How can a small protein grip a helical surface where nonpolar patches lie among acidic and basic side chains? It has to cover the patches while leaving nearby charges with water or a suitable partner. Here a nanobody faces that problem on a dATP/dGTP diphosphohydrolase N-terminal domain-containing protein from a marine sediment metagenome.

Target sequence: MSREQILNGISVERNRQDGLWGNDFDDKNTPNDWVAYVNNYLAQGAYDGRSEEYTVEKFRIALVKAATICVAAIEAIDRNGKCADRHYDKKENETILEEN

Starting nanobody: EVQLVESGGGLVQAGGSLRLSCVASGINKSLLDIAWYRQPPGNERDWVATIEDDQTLYADSVKGRFTVSRDNAKNTLYLQMNSLEPEDTATYYCWDDLNLIWGQGTLVTVSS

Predicted complex (target, then binder):
């Protein structure tokens, strides 16, 4: 596979992910959510040591899906200028803690 | 050599049904990584449905109307399309994510 063919496969997967979740879902993801989705796909492809050919194929699929989550995260950041706030990231909470 | 061949397209009236088939040749493996996409006239190719880890997944625009299924003994992926709308008019393709190949497509036209 050439680099161009690999990037095309990511583009096809990006379309699937966009159809599955879409921008409204993506715009609600915190940085922690994005990290969790990437890690989940990588874990599905983790090497088990039994067969290089069989394991390599699963690992390759996991890498394409994880890379595509990264693309979706960058697109969401570019749309919004940031990721969604975590429920604990409040200036009011930070200000209260500092005064104590 | 791995090939994907779609069939079952045609002209149907709104509200009608069609069943598409995607036959994989040159493969003795499961169809775990094969999905349906469609390309409306003058538009990009959009994801429709996938079978993944025995789960079925659908684009919002087709949920409740389309059903994807597979027959591993025949190396065939199916798409049952019910309650068809004119917006479903497109060329329907199979995509093999492992081999990075498309089928030739089958045209579905839904008339009002």
């Amino acid at each position: 596979m050439s680099r161009e063919q690999i990037l095309n496969g990511i583009s096809v997967e990006r379309n699937r992910q966009d159809g599955l979740w879409g921008n409204d879902f993506d715009d609600k993801n915190t940085p922690n959510d994005w990290v969790a989705y990437v890690n989940n796909y990588l874990a599905q492809g983790a090497y088990d040591g039994r067969s290089e050919e069989y394991t390599v194929e699963k690992f390759r699929i996991a890498l394409v899906k994880a890379a595509t989550i990264c693309v979706a995260a960058i697109e969401a950041i570019d749309r919004n200028g940031k990721c969604a706030d975590r429920h604990y990231d409040k200036k009011e909470n930070e200000t209260i803690l500092e005064e104590n | 050599e791995v090939q994907l061949v779609e069939s079952g397209g045609g002209l149907v009236q709104a509200g009608g049904s069609l069943r598409l088939s995607c036959v994989a040749s040159g493969i003795n493996k499961s169809l775990l990584d094969i999905a349906w996409y469609r390309q409306p006239p003058g538009n990009e190719r959009d994801w429709v449905a996938t079978i993944e880890d025995d789960q079925t997944l659908y684009a919002d625009s087709v949920k409740g109307r389309f059903t994807v299924s597979r027959d591993n003994a025949k190396n065939t992926l199916y798409l049952q399309m019910n309650s068809l709308e004119p917006e479903d008019t497109a060329t329907y393709y199979c995509w093999d994510d492992l081999n990075l190949i498309w089928g030739q497509g089958t045209l579905v036209t839904v008339s009002s």

Binding has not been measured: every structure and effect described here is a computer prediction. Residues are numbered sequentially along each chain, without an antibody numbering scheme. All mutations are in the nanobody, and each variant is compared with its parent, the best design so far.

## Variant 1

Q: What happens with tyrosine in place of Glu52 and histidine in place of Trp95?

A: Predicted binding is greatly reduced. In the parent, Glu52 in CDR2 forms a salt bridge with target Lys65, and Trp95 in CDR3 rests against target Val12. The variant has no reliable modelled pose. Losing the charge or shrinking the ring could be responsible.

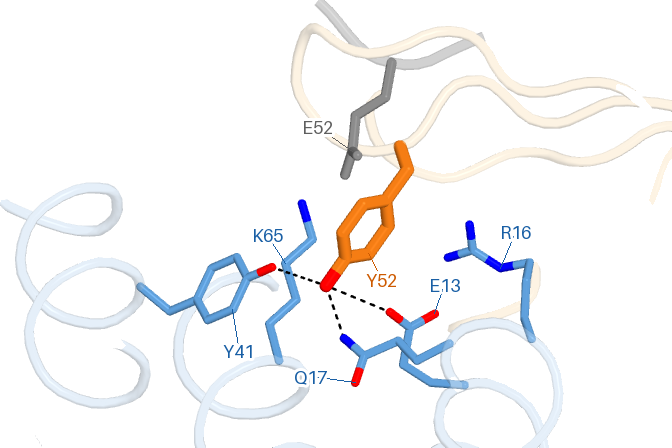
Tyrosine in place of Glu52 near target Glu13, Arg16 and Lys65, with the old side chain gray, the new one orange and target residues blue. The close-ups each come from a single predicted structure, whose polar contacts are dashed; the text goes by what most predictions agree on, which may be fewer bonds.

## Variant 2

Q: What about aspartate in place of Glu52, valine in place of Leu57 and tyrosine in place of Trp95?

A: Predicted affinity is much lower, and the placement is uncertain. Each mutation shortens a contacting side chain, including Leu57 in CDR2, which meets target Leu20. Aspartate keeps its charge but may not reach target Lys65.

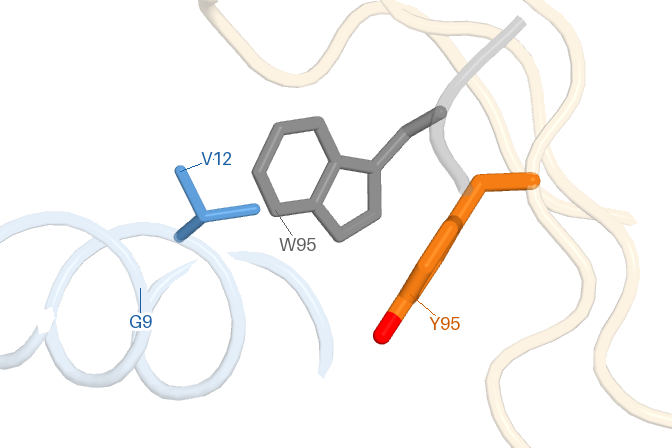
Tyrosine in place of Trp95, beside target Gly9 and Val12.

## Variant 3

Q: How does the nanobody fare with glutamate in place of Leu57 and aspartate in place of Leu100?

A: The pair is predicted to be very harmful. The parent's leucines touch target Leu20 and, from CDR3, target Met1. No dependable complex emerges, plausibly because carboxylates are costly to remove from water beside nonpolar partners.

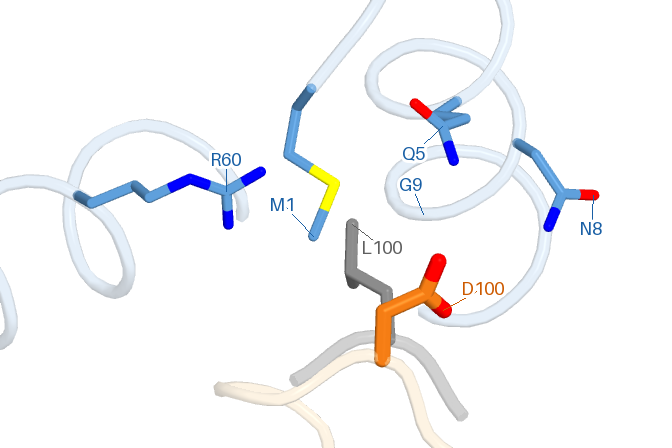
Aspartate in place of Leu100, overlaid on the parent's pose near target Met1, Gly9 and Arg60.

## Variant 4

Q: What follows from methionine in place of Leu57 and tyrosine in place of Leu98?

A: Predicted binding is essentially unchanged. Flexible, nonpolar Met57 still meets target Leu20. In CDR3, Leu98 lies against target Glu57 and Ile61; Tyr98 trades Ile61 for target Arg60, to which its backbone also hydrogen-bonds.

Elsewhere, nanobody Lys29, Leu32 and Asp33 gain contacts with target Glu53, Tyr54 and Ile61 respectively, while nanobody Tyr37 loses target Asn15. These shifts bring no net gain, so the parent stays.

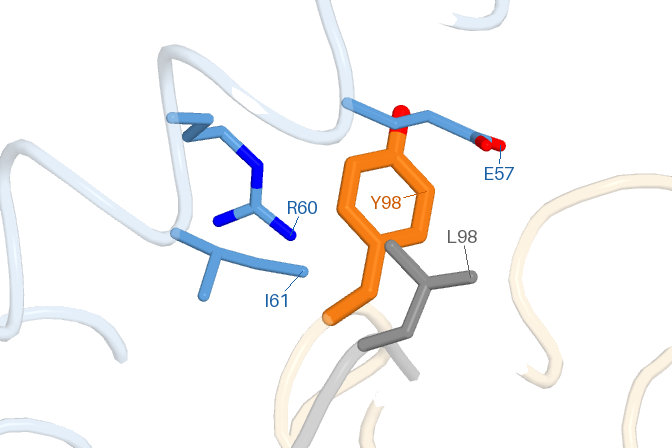
Tyrosine in place of Leu98, with target Glu57, Arg60 and Ile61.

## Variant 5

Q: What is the effect of valine in place of Leu57 and tyrosine in place of Asp97?

A: Together they are predicted to weaken binding sharply. Tyrosine removes a likely repulsion between Asp97 in CDR3 and target Glu13, but adds a bulky ring, while valine has less reach toward target Leu20. With the pose unresolved, either could be the cause.

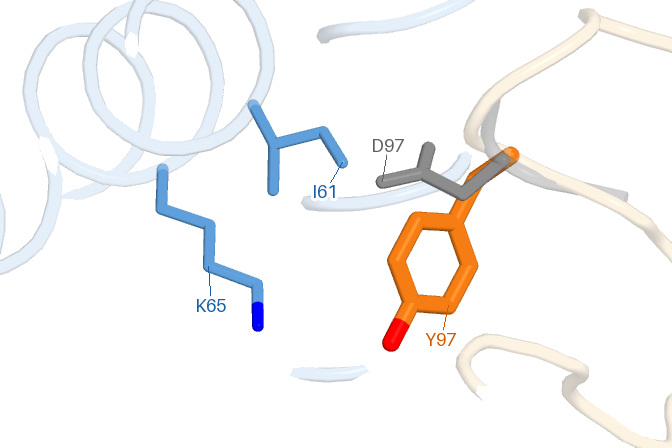
Tyrosine in place of Asp97, superimposed on the parent's pose near target Ile61 and Lys65.

## Variant 6

Q: Suppose we put arginine in place of Trp95 and tyrosine in place of Leu98?

A: Predicted affinity is far lower, with no settled pose. Since Tyr98 is tolerated in variant 4, suspicion falls on Arg95, which puts a charge where an aromatic face covers target Val12.

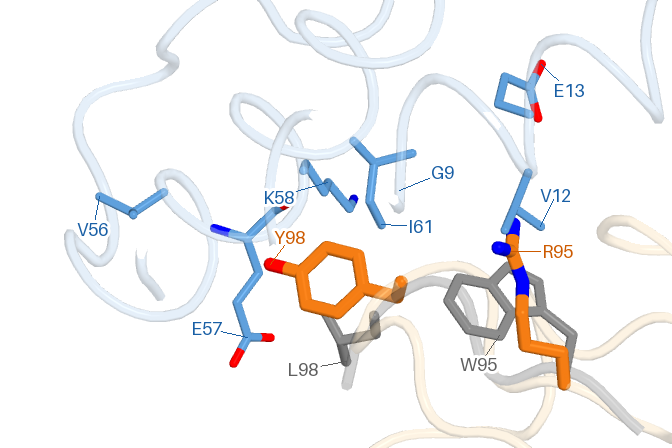
Arginine in place of Trp95 and tyrosine in place of Leu98, overlaid on the parent's pose near target Val12, Glu13, Glu57 and Ile61.

## Variant 7

Q: What comes of isoleucine in place of Lys29, glutamate in place of Asp97 and isoleucine in place of Asn99?

A: The combination is predicted to impair binding. In the parent, Lys29 in CDR1 only grazes target Glu57, and Asn99 in CDR3 only grazes target Met1. Glutamate retains the negative charge that sits near target Glu13. The new pose is doubtful, and the contacts do not explain the loss.

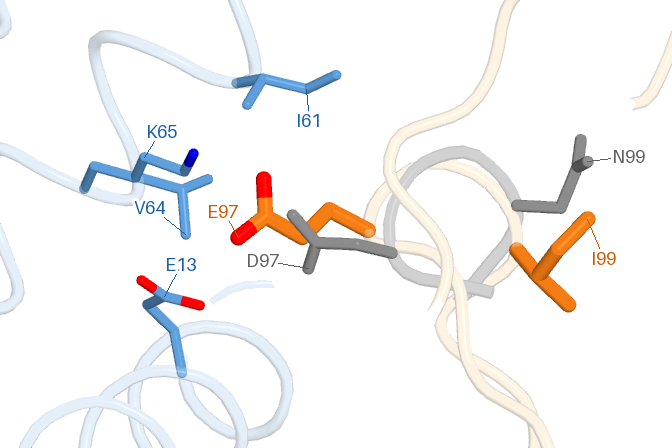
Glutamate in place of Asp97 and isoleucine in place of Asn99, with target Glu13, Ile61 and Lys65.

## Variant 8

Q: What do tyrosine in place of Trp95 and valine in place of Leu100 do?

A: They are predicted to be harmless, though no better than the parent, which is retained. Tyr95 still covers target Val12, and Val100 keeps target Met1 while adding Gly9. A smaller aromatic ring and a shorter hydrocarbon seem adequate, suggesting that Tyr95 alone does not explain variant 2.

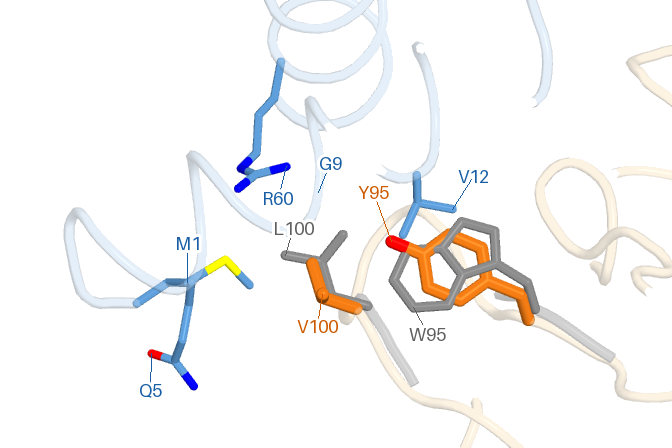
Tyrosine in place of Trp95 and valine in place of Leu100, with target Met1, Gly9 and Val12.

## Variant 9

Q: And threonine in place of Leu57, with aspartate in place of Leu100?

A: Predicted binding is strongly reduced, and the nanobody cannot be placed reliably. Polar groups again replace the leucines that meet target Leu20 and Met1. Asp100 is shared with variant 3, making it a suspect, but position 57 changes in both.

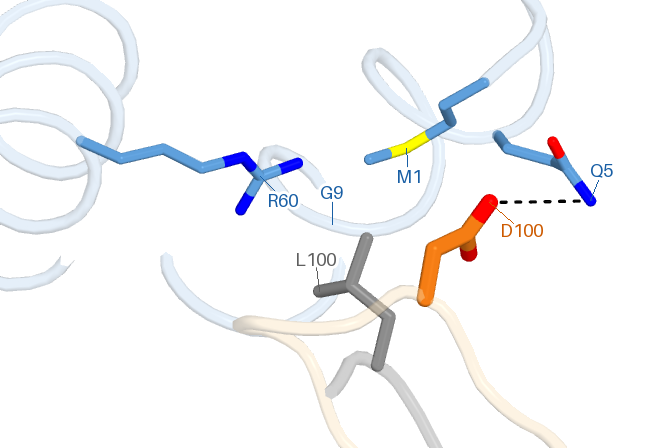
Aspartate in place of Leu100, near target Met1, Gln5, Gly9 and Arg60.

## Variant 10

Q: What results from leucine in place of Glu52, proline in place of Asp97 and phenylalanine in place of Leu98?

A: This set is predicted to impair binding severely. Leucine cannot form the salt bridge to target Lys65, proline restricts the CDR3 backbone, and phenylalanine adds bulk by target Glu57 and Ile61. No trustworthy pose is available to distinguish these explanations.

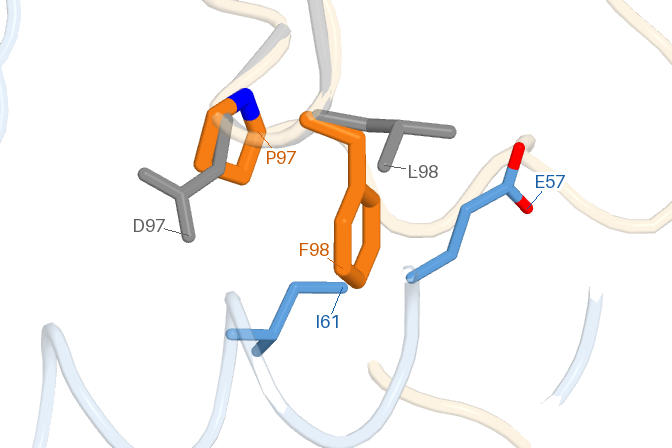
Proline in place of Asp97 and phenylalanine in place of Leu98, laid over the parent's pose by target Glu57 and Ile61.

## Variant 11

Q: How about threonine in place of Glu52, valine in place of Leu57 and isoleucine in place of Leu100?

A: Predicted affinity is much lower, and the pose is indeterminate. Isoleucine preserves the nonpolar character that suits target Met1, so likelier causes are the missing charge opposite target Lys65 or the shorter reach toward Leu20.

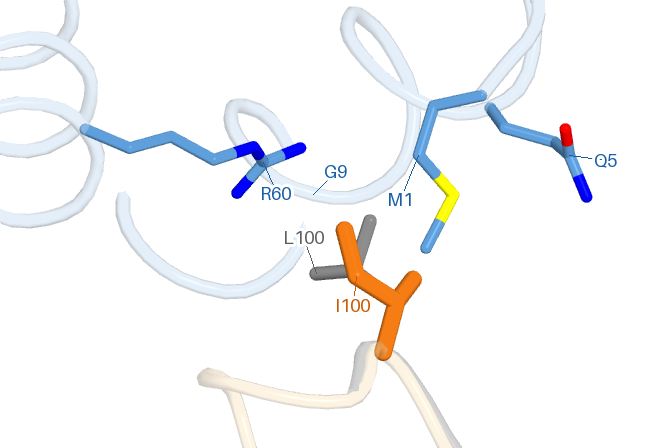
Isoleucine in place of Leu100, overlaid on the parent's pose near target Met1, Gly9 and Arg60.

## Variant 12

Q: What changes with glutamate in place of Lys29, isoleucine in place of Leu57 and phenylalanine in place of Leu98?

A: The three are predicted to weaken binding. Glu29 brings a negative charge near target Glu57, which may repel it. The other two reshape side chains that meet target Leu20 and Ile61. The placement is too uncertain to assign the loss.

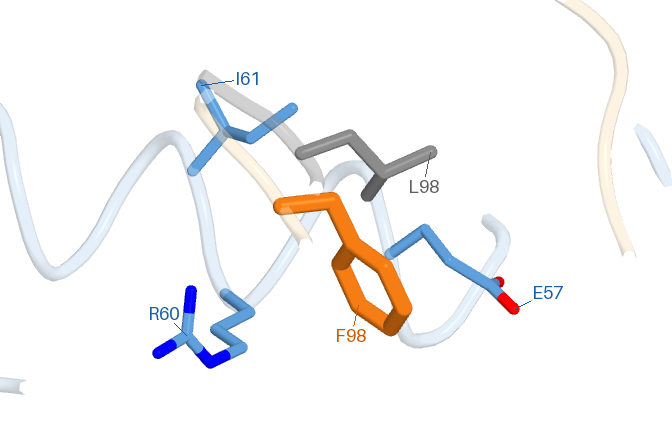
Phenylalanine in place of Leu98, beside target Glu57, Arg60 and Ile61.

## Variant 13

Q: What happens with valine in place of Leu98 and arginine in place of Asn99?

A: Predicted binding is greatly improved. Val98 keeps target Glu57 and Ile61 and adds a backbone hydrogen bond to Arg60. Where Asn99 hardly reaches target Met1, Arg99 forms a salt bridge with target Glu57. Nanobody Leu100 gains target Gly9, while Tyr37 loses target Asn15.

The charge pair is an appealing explanation, since the backbone bond also appears in variant 4 without a net gain, but neither mutation is tested alone. Both carry forward in the new parent.

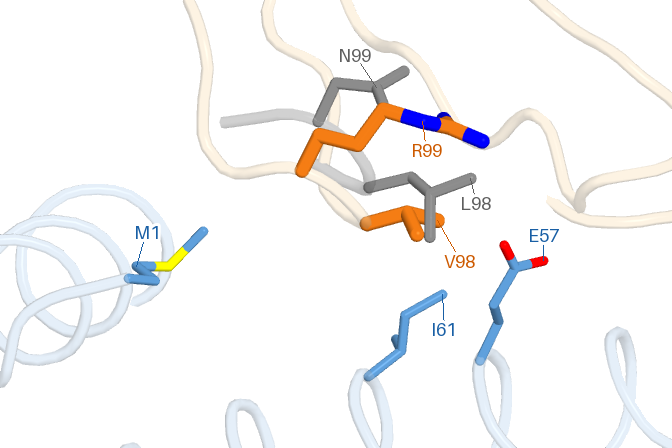
Valine in place of Leu98 and arginine in place of Asn99, with target Met1, Glu57 and Ile61.

## Variant 14

Q: What follows from proline in place of Ser30, asparagine in place of Asp97 and valine in place of Leu100?

A: Predicted affinity is higher. In CDR1, Pro30 gives up serine's hydrogen bond to target Glu57 and makes no lasting contact. Asn97 only brushes target Gly9, Glu13, Arg60 and Lys65, but probably relieves the repulsion from Glu13 with little change in size. Val100 keeps target Met1 and Gly9 and releases Arg60.

Nanobody Lys29 gains a salt bridge with target Glu57, Leu32 gains target Lys58, and Tyr37 recovers target Asn15, while Leu57 leaves target Leu20. The credit cannot be divided, and all three mutations join the parent.

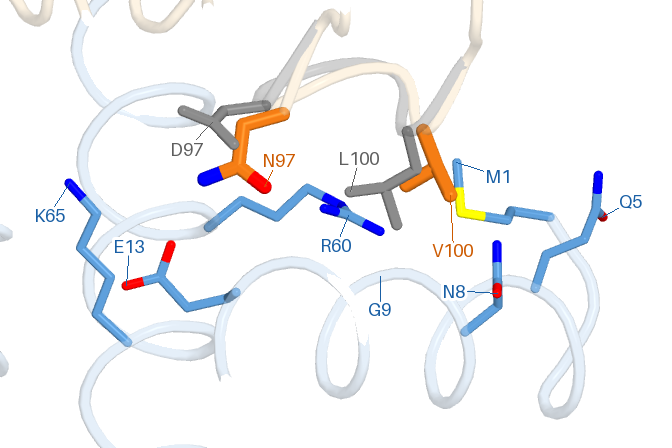
Asparagine in place of Asp97 and valine in place of Leu100, with target Met1, Gly9, Glu13 and Arg60.

## Variant 15

Q: What is the effect of valine in place of Leu32, glycine in place of Asp33 and serine in place of Arg99?

A: They are predicted to be very harmful. In CDR1, Leu32 spans target Tyr54, Glu57, Lys58 and Ile61, whereas valine reaches only Ile61. Gly33 loses aspartate's salt bridge to target Lys65 and most of its contact with Ile61. Ser99 loses the bridge to target Glu57.

Nanobody Asp53 also loses its bridge to target Arg50, and the backbone bond to target Arg60 shifts from Val98 to Asn97. The smaller side chains apparently sacrifice both fit and charge pairing.

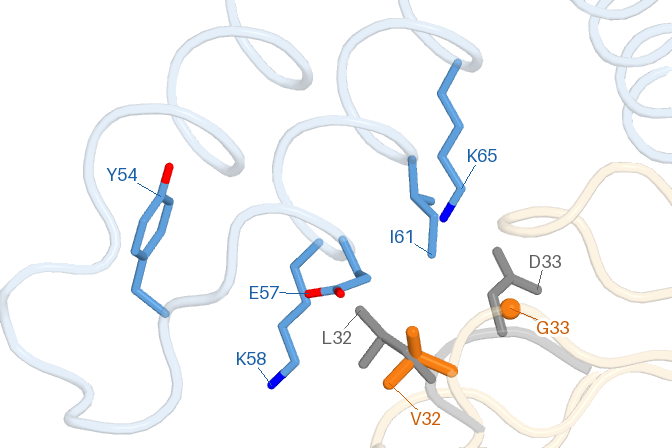
Valine in place of Leu32 and glycine in place of Asp33, with target Tyr54, Glu57, Lys58, Ile61 and Lys65.

## Variant 16

Q: What about glycine in place of Leu32 and tryptophan in place of Asn97?

A: Predicted binding is sharply reduced, with no credible pose. Glycine removes the side chain that spans target Tyr54 and Ile61, and tryptophan may crowd the space near target Glu13 and Lys65.

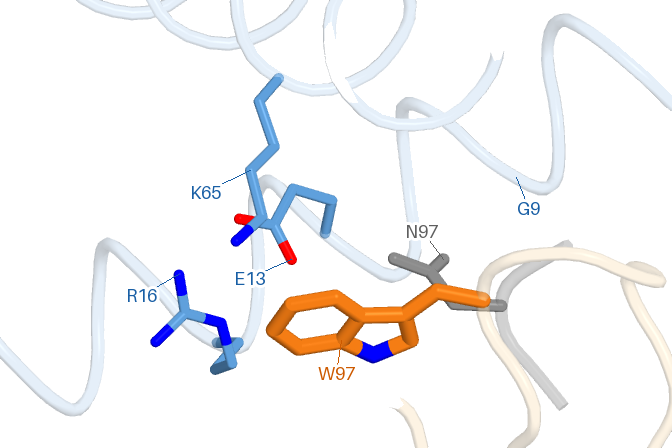
Tryptophan in place of Asn97, among target Gly9, Glu13, Arg16 and Lys65.

## Variant 17

Q: What comes of tyrosine in place of Asp53, histidine in place of Arg99 and glutamine in place of Val100?

A: Predicted affinity is lower. Asp53 in CDR2 forms salt bridges with target Arg50 and Lys58 and hydrogen-bonds to Tyr54; tyrosine merely leans on Lys58. His99 loses the bridge to target Glu57. Gln100 keeps target Met1 but exchanges Gly9 for contact and a hydrogen bond with Arg60.

Nanobody Leu57 regains target Leu20, but Leu32 loses target Lys58 and Val98 loses its backbone bond. The lost charge pairs probably outweigh the gains.

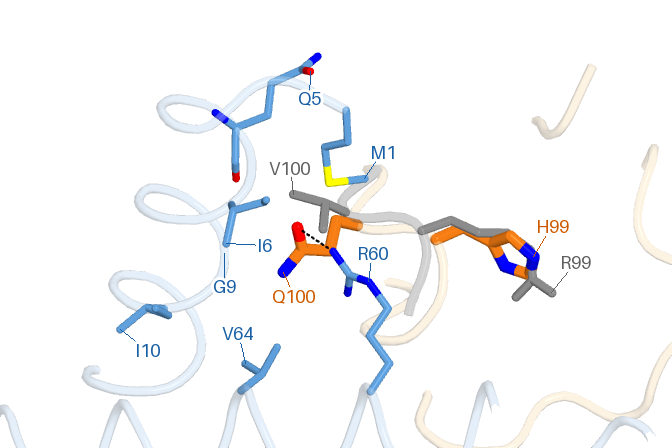
Histidine in place of Arg99 and glutamine in place of Val100, with target Met1, Gly9 and Arg60.

## The resulting design

Variant 14 is the best overall, carrying Pro30, Asn97, Val98, Arg99 and Val100. Its modelled interface is confident, and its predicted binding is greatly improved over the start.

Final nanobody: EVQLVESGGGLVQAGGSLRLSCVASGINKPLLDIAWYRQPPGNERDWVATIEDDQTLYADSVKGRFTVSRDNAKNTLYLQMNSLEPEDTATYYCWDNVRVIWGQGTLVTVSS

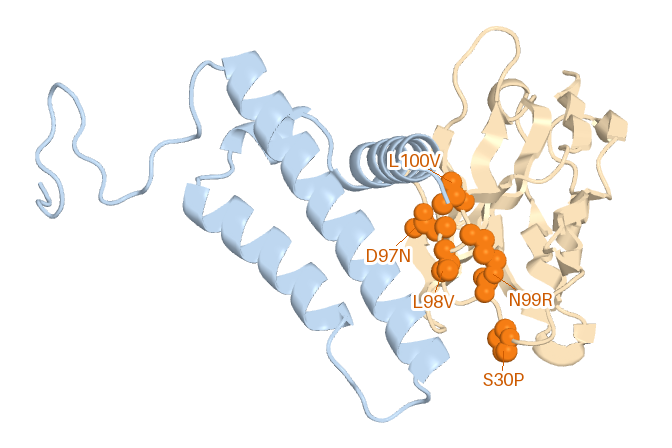
The final complex, with the target pale blue, the nanobody pale orange and side chains that differ from the start as orange spheres.

## What this target wants

The predictions favor nonpolar cover surrounded by matched charges. In the nanobody, that means an aromatic ring at 95 over target Val12, leucine at 32 across target Tyr54 and Ile61, and compact hydrocarbons at 98 by target Ile61 and at 100 by Met1 and Gly9. Framework Tyr37, Arg45, Asp46, Trp47 and Trp102 contact the target stretch from Val12 to Leu20, although none is varied here.

Positive side chains at nanobody 29 and 99 suit target Glu57, with Lys29 also reaching target Glu53. Acids at nanobody 33 and 52 pair with target Lys65, and one at 53 pairs with target Arg50 and Lys58. Position 97, near target Glu13, appears to suit a small, neutral, polar residue.

Because mutations come in groups, the cautions are inferences. The predictions argue against removing those charge pairs, shrinking Leu32, putting a charge at 95 or an acid at 100, and placing a large ring at 97. At nanobody position 57, only leucine and methionine appear in designs that hold up, though its contact with target Leu20 is absent from the final model.